# Exploring a minibinder's interface with a Burkholderia pyrophosphohydrolase

Our starting design is a 63-residue helical minibinder that lays its third helix against guanosine polyphosphate pyrophosphohydrolase from the Burkholderia cepacia complex. Every structure and binding effect we discuss is computed, not measured.

Here is the target: MTKVQGPINHKAVIAYCYQDKAYKKALELAKKLYQKEKRKYTGVNYLSHPLTVASLLLEVGVSSEAMVVSALQDTLTRTSLKESTIRTEFGDAVADLVITLTPVKSADGSQDNEAYKAKLASAGPDIQTVKLASLLDEVCAIPAGKLSAEADLINTSADLAAVLTAGNAEIARRVQAILRRARA

And here is the starting binder: MDKIEKYKEDPKKREIISKIIKKLDGSEEQIKYLIELLPGIEDEDLEKIFTPEQLEIIKELAQ

Structure prediction before any mutation:
């Protein structure tokens, strides 16, 4: 289940870091925070996820704000980073958008997917595109021999993708292609 | 002294660094960005961009 997202253009991401200081700052923070975090199946540092997402976003074009948010999107769940630190370092708009991309929990700690879908559906096109790129990379990372073990992730990804109707059409098409292959 | 500057004292390593810069289509600063990001880049993807000789230098600079 690889390469449906297309080739990863690490050179373009590196060049973009030179052009966008806010993005570079966000990516450097993410690198520091993910120092001990690894992707489940490849064992590559978790930084590979925001790098892949950034490559996809540069391919289709999104705002600088969306690029910054994409680098930080998993930091509230996968690291000890606090929302208040994002607000201090990147401003309220970036922090609010990272929160939008962060799964919702009910008071009892269980995941509230309907509330999460509602937040995502109300987000602007660039933020919906960020989420679509994230879903594409997450599903593409599942080895063919692990598809049954990841059925809940695949089904949740399909549910989330269905409400991201304002997102970039090409990335959405690739998400549907990988979901179709993962469910076959 | 910055590690890239130290490597450039060797004429052979300086030539390899110049080729890496050319492949990044950028500057020496972009080697530093590449090194920052290296943990998140799979070896398969690096091998599509760089020769084994270039990768050896990149990985040594990252240590």
């Amino acid at each position: 289940m690889t390469k449906v997202q297309g080739p990863i253009n690490h050179k373009a991401v590196i060049a973009y870091c030179y052009q966008d200081k806010a993005y570079k700052k966000a990516l450097e923070l993410a690198k520091k925070l993910y120092q001990k975090e690894k992707r489940k199946y490849t064992g590559v540092n978790y930084l590979s996820h925001p790098l892949t997402v950034a490559s996809l976003l540069l391919e289709v074009g999104v705002s600088s704000e969306a690029m910054v948010v994409s680098a930080l999107q998993d930091t509230l769940t996968r690291t000890s980073l606090k929302e208040s630190t994002i607000r201090t370092e990147f401003g309220d708009a970036v922090a609010d958008l990272v929160i939008t991309l962060t799964p919702v929990k009910s008071a009892d700690g269980s995941q509230d997917n309907e509330a999460y879908k509602a937040k995502l559906a109300s987000a602007g096109p660039d933020i919906q595109t960020v989420k679509l790129a994230s879903l594409l990379d997450e599903v593409c990372a599942i080895p063919a021999g692990k598809l049954s073990a990841e059925a809940d992730l695949i089904n949740t990804s399909a549910d989330l993708a269905a409400v991201l109707t304002a997102g970039n059409a090409e990335i959405a098409r690739r998400v549907q292609a990988i979901l179709r292959r993962a469910r076959a | 002294m910055d590690k890239i500057e130290k490597y450039k004292e060797d004429p052979k390593k300086r030539e390899i660094i110049s080729k890496i810069i050319k492949k990044l289509d950028g500057s020496e600063e972009q080697i530093k960005y590449l090194i920052e990001l290296l943990p998140g880049i799979e070896d398969e993807d690096l091998e599509k961009i760089f020769t084994p000789e270039q990768l050896e230098i990149i990985k040594e600079l990252a240590q």

Along that helix, binder Q30, Y33 and L34 gather around target I14, and binder L37 rests against target L27 and L51. Binder E36 forms a salt bridge with target K31, close to the like-charged target E28. Further along, binder I41 and D45 meet target H10, and binder E42 touches target V44.

We compare each mutant with the best design so far, which we call the reference. Mutated positions always belong to the binder.

## E to V at position 42, D to Q at position 45

As far as binding goes, this pair is predicted to be very detrimental. In the reference, loop residue E42 touches target V44, while D45, on helix 4, forms a salt bridge with target K3. The mutant has no reliable pose. Removing both negative charges may matter, but we cannot separate their effects.

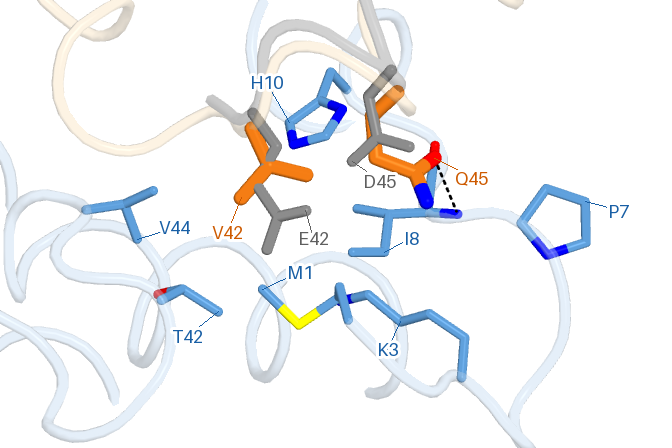
E to V at position 42 and D to Q at position 45 near target K3, H10 and V44, with old side chains gray, new ones orange and target residues blue. Only one of the repeated predictions is pictured each time, with dashes for its possible hydrogen bonds; some don't hold up in repeat predictions, and the text doesn't count them.

## E to W at position 36, E to F at position 42

Predicted binding after these mutations is weaker. Both glutamates become bulky aromatics, and tryptophan cannot reproduce the salt bridge from E36 to target K31. That is a plausible cost, though the mutant's placement is too uncertain to tell.

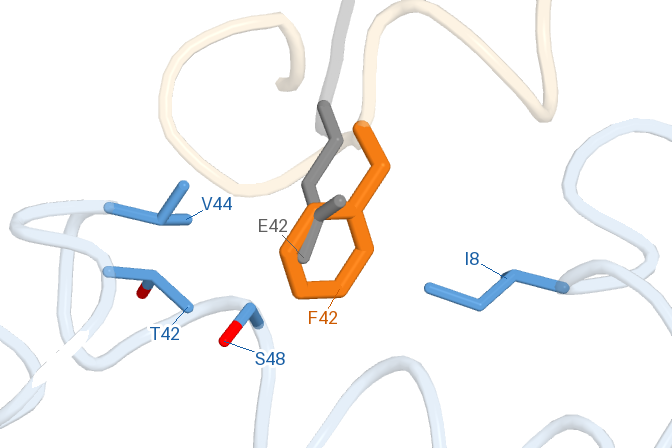
E to F at position 42, with target T42 and V44.

## Q to M at position 30, K to E at position 48

This mutant is expected to bind about as tightly as the reference. Where Q30 touches target I14, methionine also reaches target A15 and Y18. Position 48 makes no lasting contact either way. Binder P39 loses its backbone hydrogen bond to target N45, perhaps offsetting the added packing. We keep the starting design.

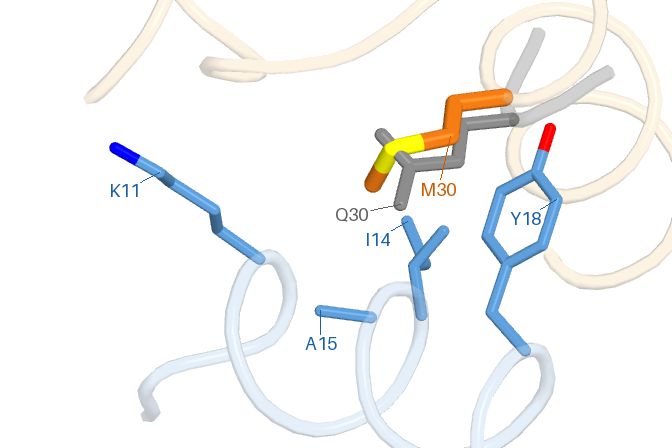
Q to M at position 30, with target I14, A15 and Y18.

## Q to K at position 30, I to E at position 49

We try this pair, and modelled binding rises sharply. On helix 4, I49 only grazes target K11. Glutamate forms a salt bridge with that lysine, touches target N9, and hydrogen-bonds to target H10 and the backbone of target H10 and K11. Meanwhile K30 keeps target I14 and adds target Y18, and binder L24 and F50 settle against target K11.

A carboxylate plausibly suits this spot, where the start of a target helix offers backbone NH groups beside a positive charge. Still, neither mutation is tested alone. Both go forward in our new reference.

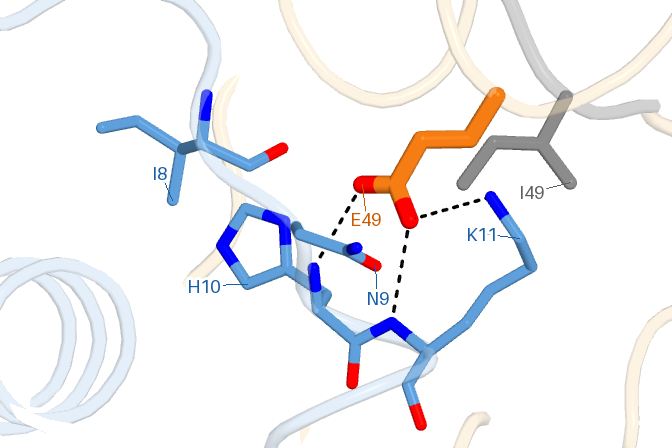
I to E at position 49, with target N9, H10 and K11.

## D to F at position 25, D to W at position 45

For binding, these mutations are computed to be detrimental. Loop residue D25 hardly reaches target A15, whereas phenylalanine leans on target K11. Position 45 goes from touching target I8 and H10 to touching target H10 and K11, with a hydrogen bond to the target's I8 backbone. But binder E49 loses its hydrogen bonds to target H10, so the rings may be crowding a useful polar site.

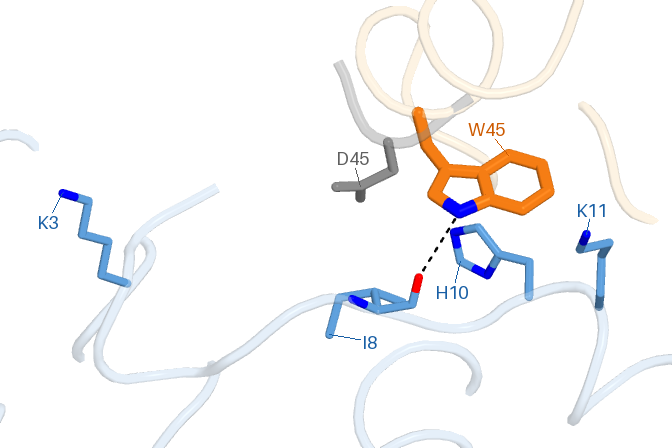
D to W at position 45, with target I8, H10 and K11.

## E to R at position 29, L to F at position 37

Binding after this pair is predicted to be much weaker. Arginine keeps E29's contact with target Y18 and adds a hydrogen bond. Phenylalanine keeps L37's contact with target L27 but trades target I14 and L51 for target E28 and L47. The backbone bond between binder P39 and target N45 disappears, suggesting that the larger ring may shift the helix.

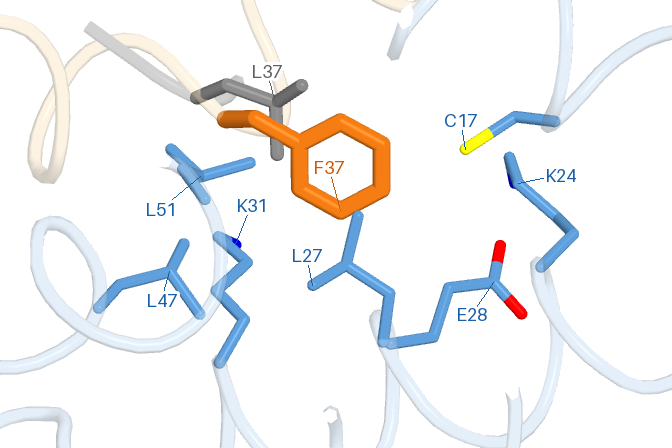
L to F at position 37, with target L27, E28, L47 and L51.

## I to N at position 41, K to Y at position 48

This mutant is expected to bind far less tightly than the reference. Asparagine retains I41's contact with target H10 and adds a hydrogen bond, while position 48 moves from brushing target K3 to resting on target P7. However, binder L24 leaves target K11 and binder L37 leaves target I14. The new polar contacts may not repay that lost packing.

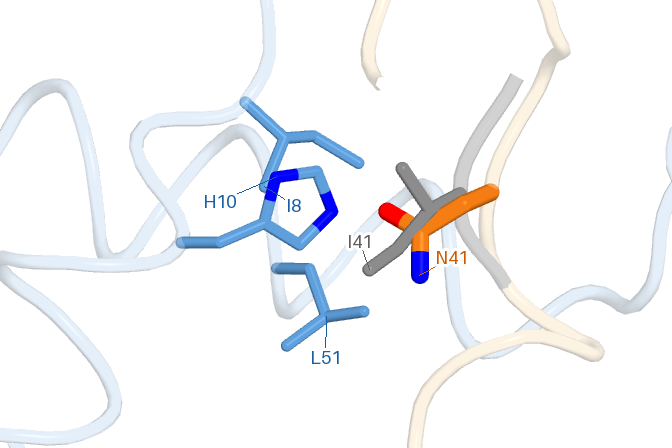
I to N at position 41, with target I8, H10 and L51.

## E to Q at position 29, F to M at position 50

With these mutations, computed binding drops steeply. Glutamine retains little of E29's contact with target Y18, and methionine gives up F50's contact with target K11. Binder Y33 also leaves target Y18. Even chemically modest substitutions can apparently loosen separate parts of an interface together.

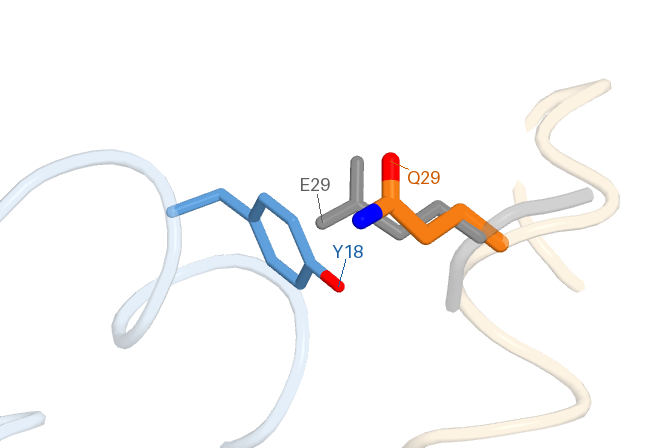
E to Q at position 29, with target Y18.

## L to P at position 24, L to E at position 37

Where binding is concerned, this pair is predicted to be highly detrimental. In the reference, L24 touches target K11, and L37 sits among target I14, L27 and L51. No dependable pose emerges for the mutant. Glutamate would bring charge into a hydrophobic patch, and proline could distort the binder's loop.

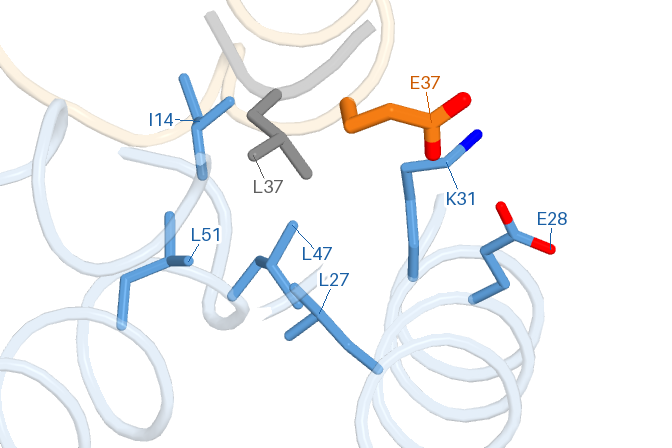
L to E at position 37, overlaid on the reference pose, with target I14, L27 and L51.

## Y to L at position 33, E to A at position 42

Modelled binding after these mutations is about the same. Leucine preserves Y33's contacts with target I14, C17 and Y18 but no longer reaches target K24 and E28. Alanine keeps little of E42's contact with target V44. Neither original side chain seems essential, and our reference stays unchanged.

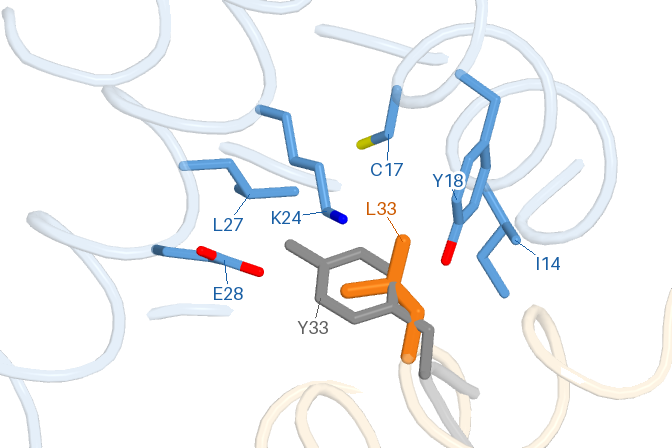
Y to L at position 33, with target I14, C17 and Y18.

## I to L at position 31, G to A at position 40

This mutant is predicted to bind more tightly than the reference. Position 31 has no persistent target contact before or after. At the end of helix 3, G40 only skims the surface, whereas alanine nestles against target L47 and S48. Its methyl group may fill a small gap and steady the helix, though L31 could contribute too.

Elsewhere, binder Y33 leaves target Y18 and gains a hydrogen bond to target E28, while binder E49 loses one to target H10. We carry both mutations forward.

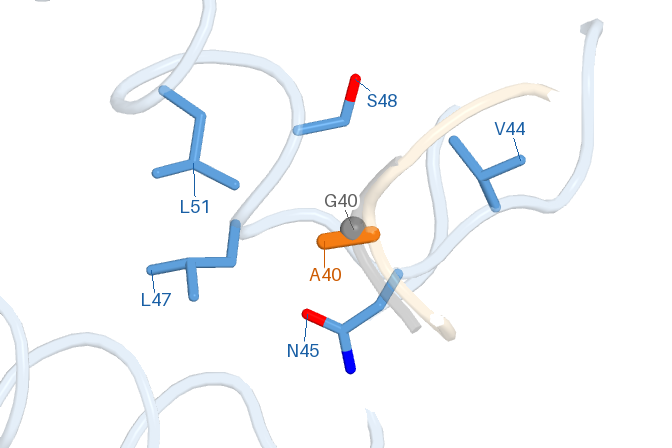
G to A at position 40, with target L47 and S48.

## A to V at position 40, D to T at position 45

We try these mutations, and predicted binding falls sharply. The reference has A40 against target L47 and S48, and D45 against target I8 and H10, but the mutant cannot be placed with confidence. Valine may be too large here, and both new residues are beta-branched, which helices generally disfavor.

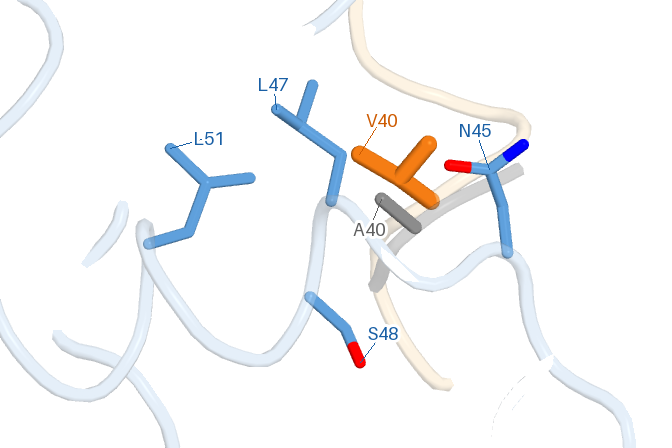
A to V at position 40, with target L47 and S48.

## L to F at position 24, Y to V at position 33

In terms of computed binding, this pair is detrimental. Phenylalanine touches target K11 just as L24 does. Valine keeps target I14 but loses Y33's contacts with target C17, K24 and E28, including the hydrogen bond. Since leucine is tolerated at position 33, valine may be too short or less suited to the helix.

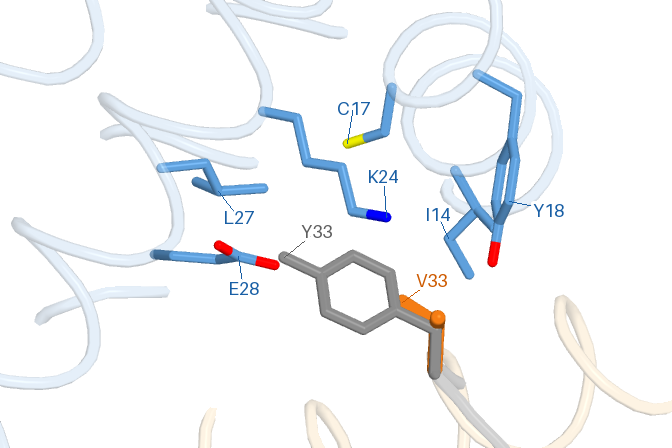
Y to V at position 33, with target I14, C17, K24 and E28.

## K to D at position 30, E to Y at position 36

Expected binding after these mutations is far weaker. Aspartate holds on to target I14 but loses K30's reach to target Y18. Tyrosine lies against target E28 and K31, removing E36's like-charge pairing with the former but also its salt bridge with the latter. Any relief from repulsion seems outweighed by the combined losses.

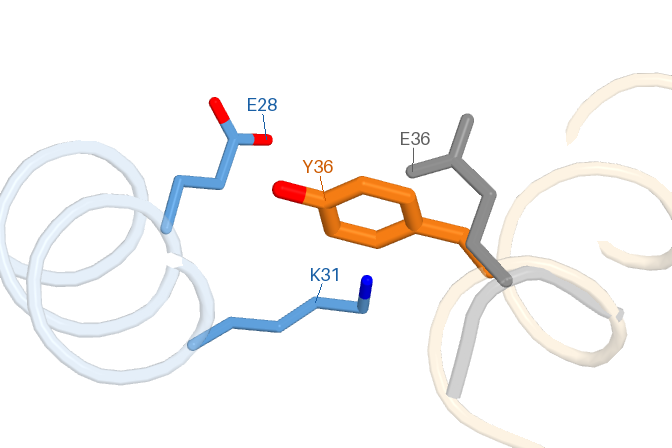
E to Y at position 36, with target E28 and K31.

## E to L at position 29, L to G at position 37

This mutant is predicted to bind much less tightly than the reference. There, E29 touches target Y18, and L37 touches target I14 and K31. The mutant has no trustworthy pose, so we can only infer that glycine sacrifices packing and destabilizes helix 3, with L29's share unknown.

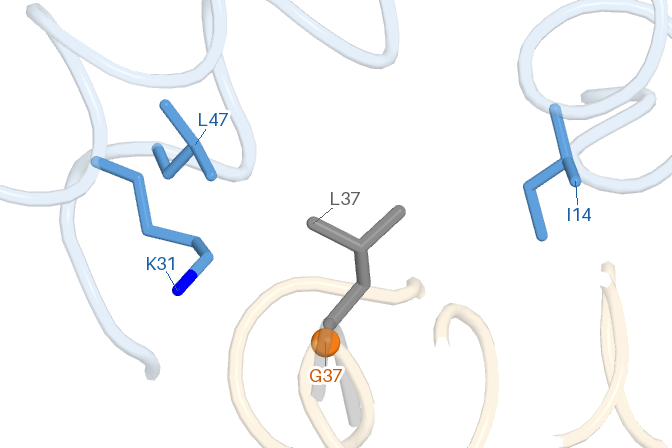
L to G at position 37, overlaid on the reference pose, with target I14, K31 and L47.

## What this target wants from a binder

Our best design combines Q to K at position 30, I to L at position 31, G to A at position 40 and I to E at position 49. It has a confidently modelled interface and is predicted to bind far better than the start.

Here is its sequence: MDKIEKYKEDPKKREIISKIIKKLDGSEEKLKYLIELLPAIEDEDLEKEFTPEQLEIIKELAQ

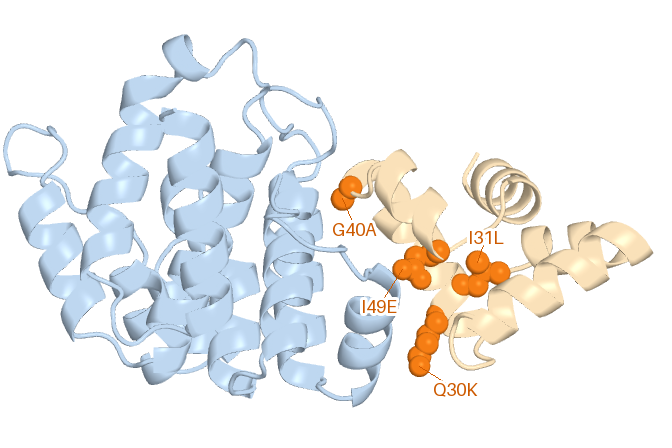
The final complex, with the target pale blue, the binder pale orange and the mutated side chains as orange spheres.

Because the mutations come in pairs, our lessons about single positions are inferences. The predictions favor a helix that covers target I14 using binder positions 30, 33, 34 and 37. That means a long side chain such as lysine at 30, tyrosine or leucine at 33, and leucine at 37; the leucine at 34 is never varied. They also favor a small alanine at 40 against target L47 and S48, glutamate at 49 facing target H10 and K11, and glutamate at 36 paired with target K31.

Around these, the predictions support keeping binder L24, E29, I41, D45 and F50, while position 42 tolerates alanine. They disfavor aromatic bulk, negative charge or glycine at 37, valine at 33 or 40, and aromatics at 36 or 45, even where a larger side chain makes new contacts.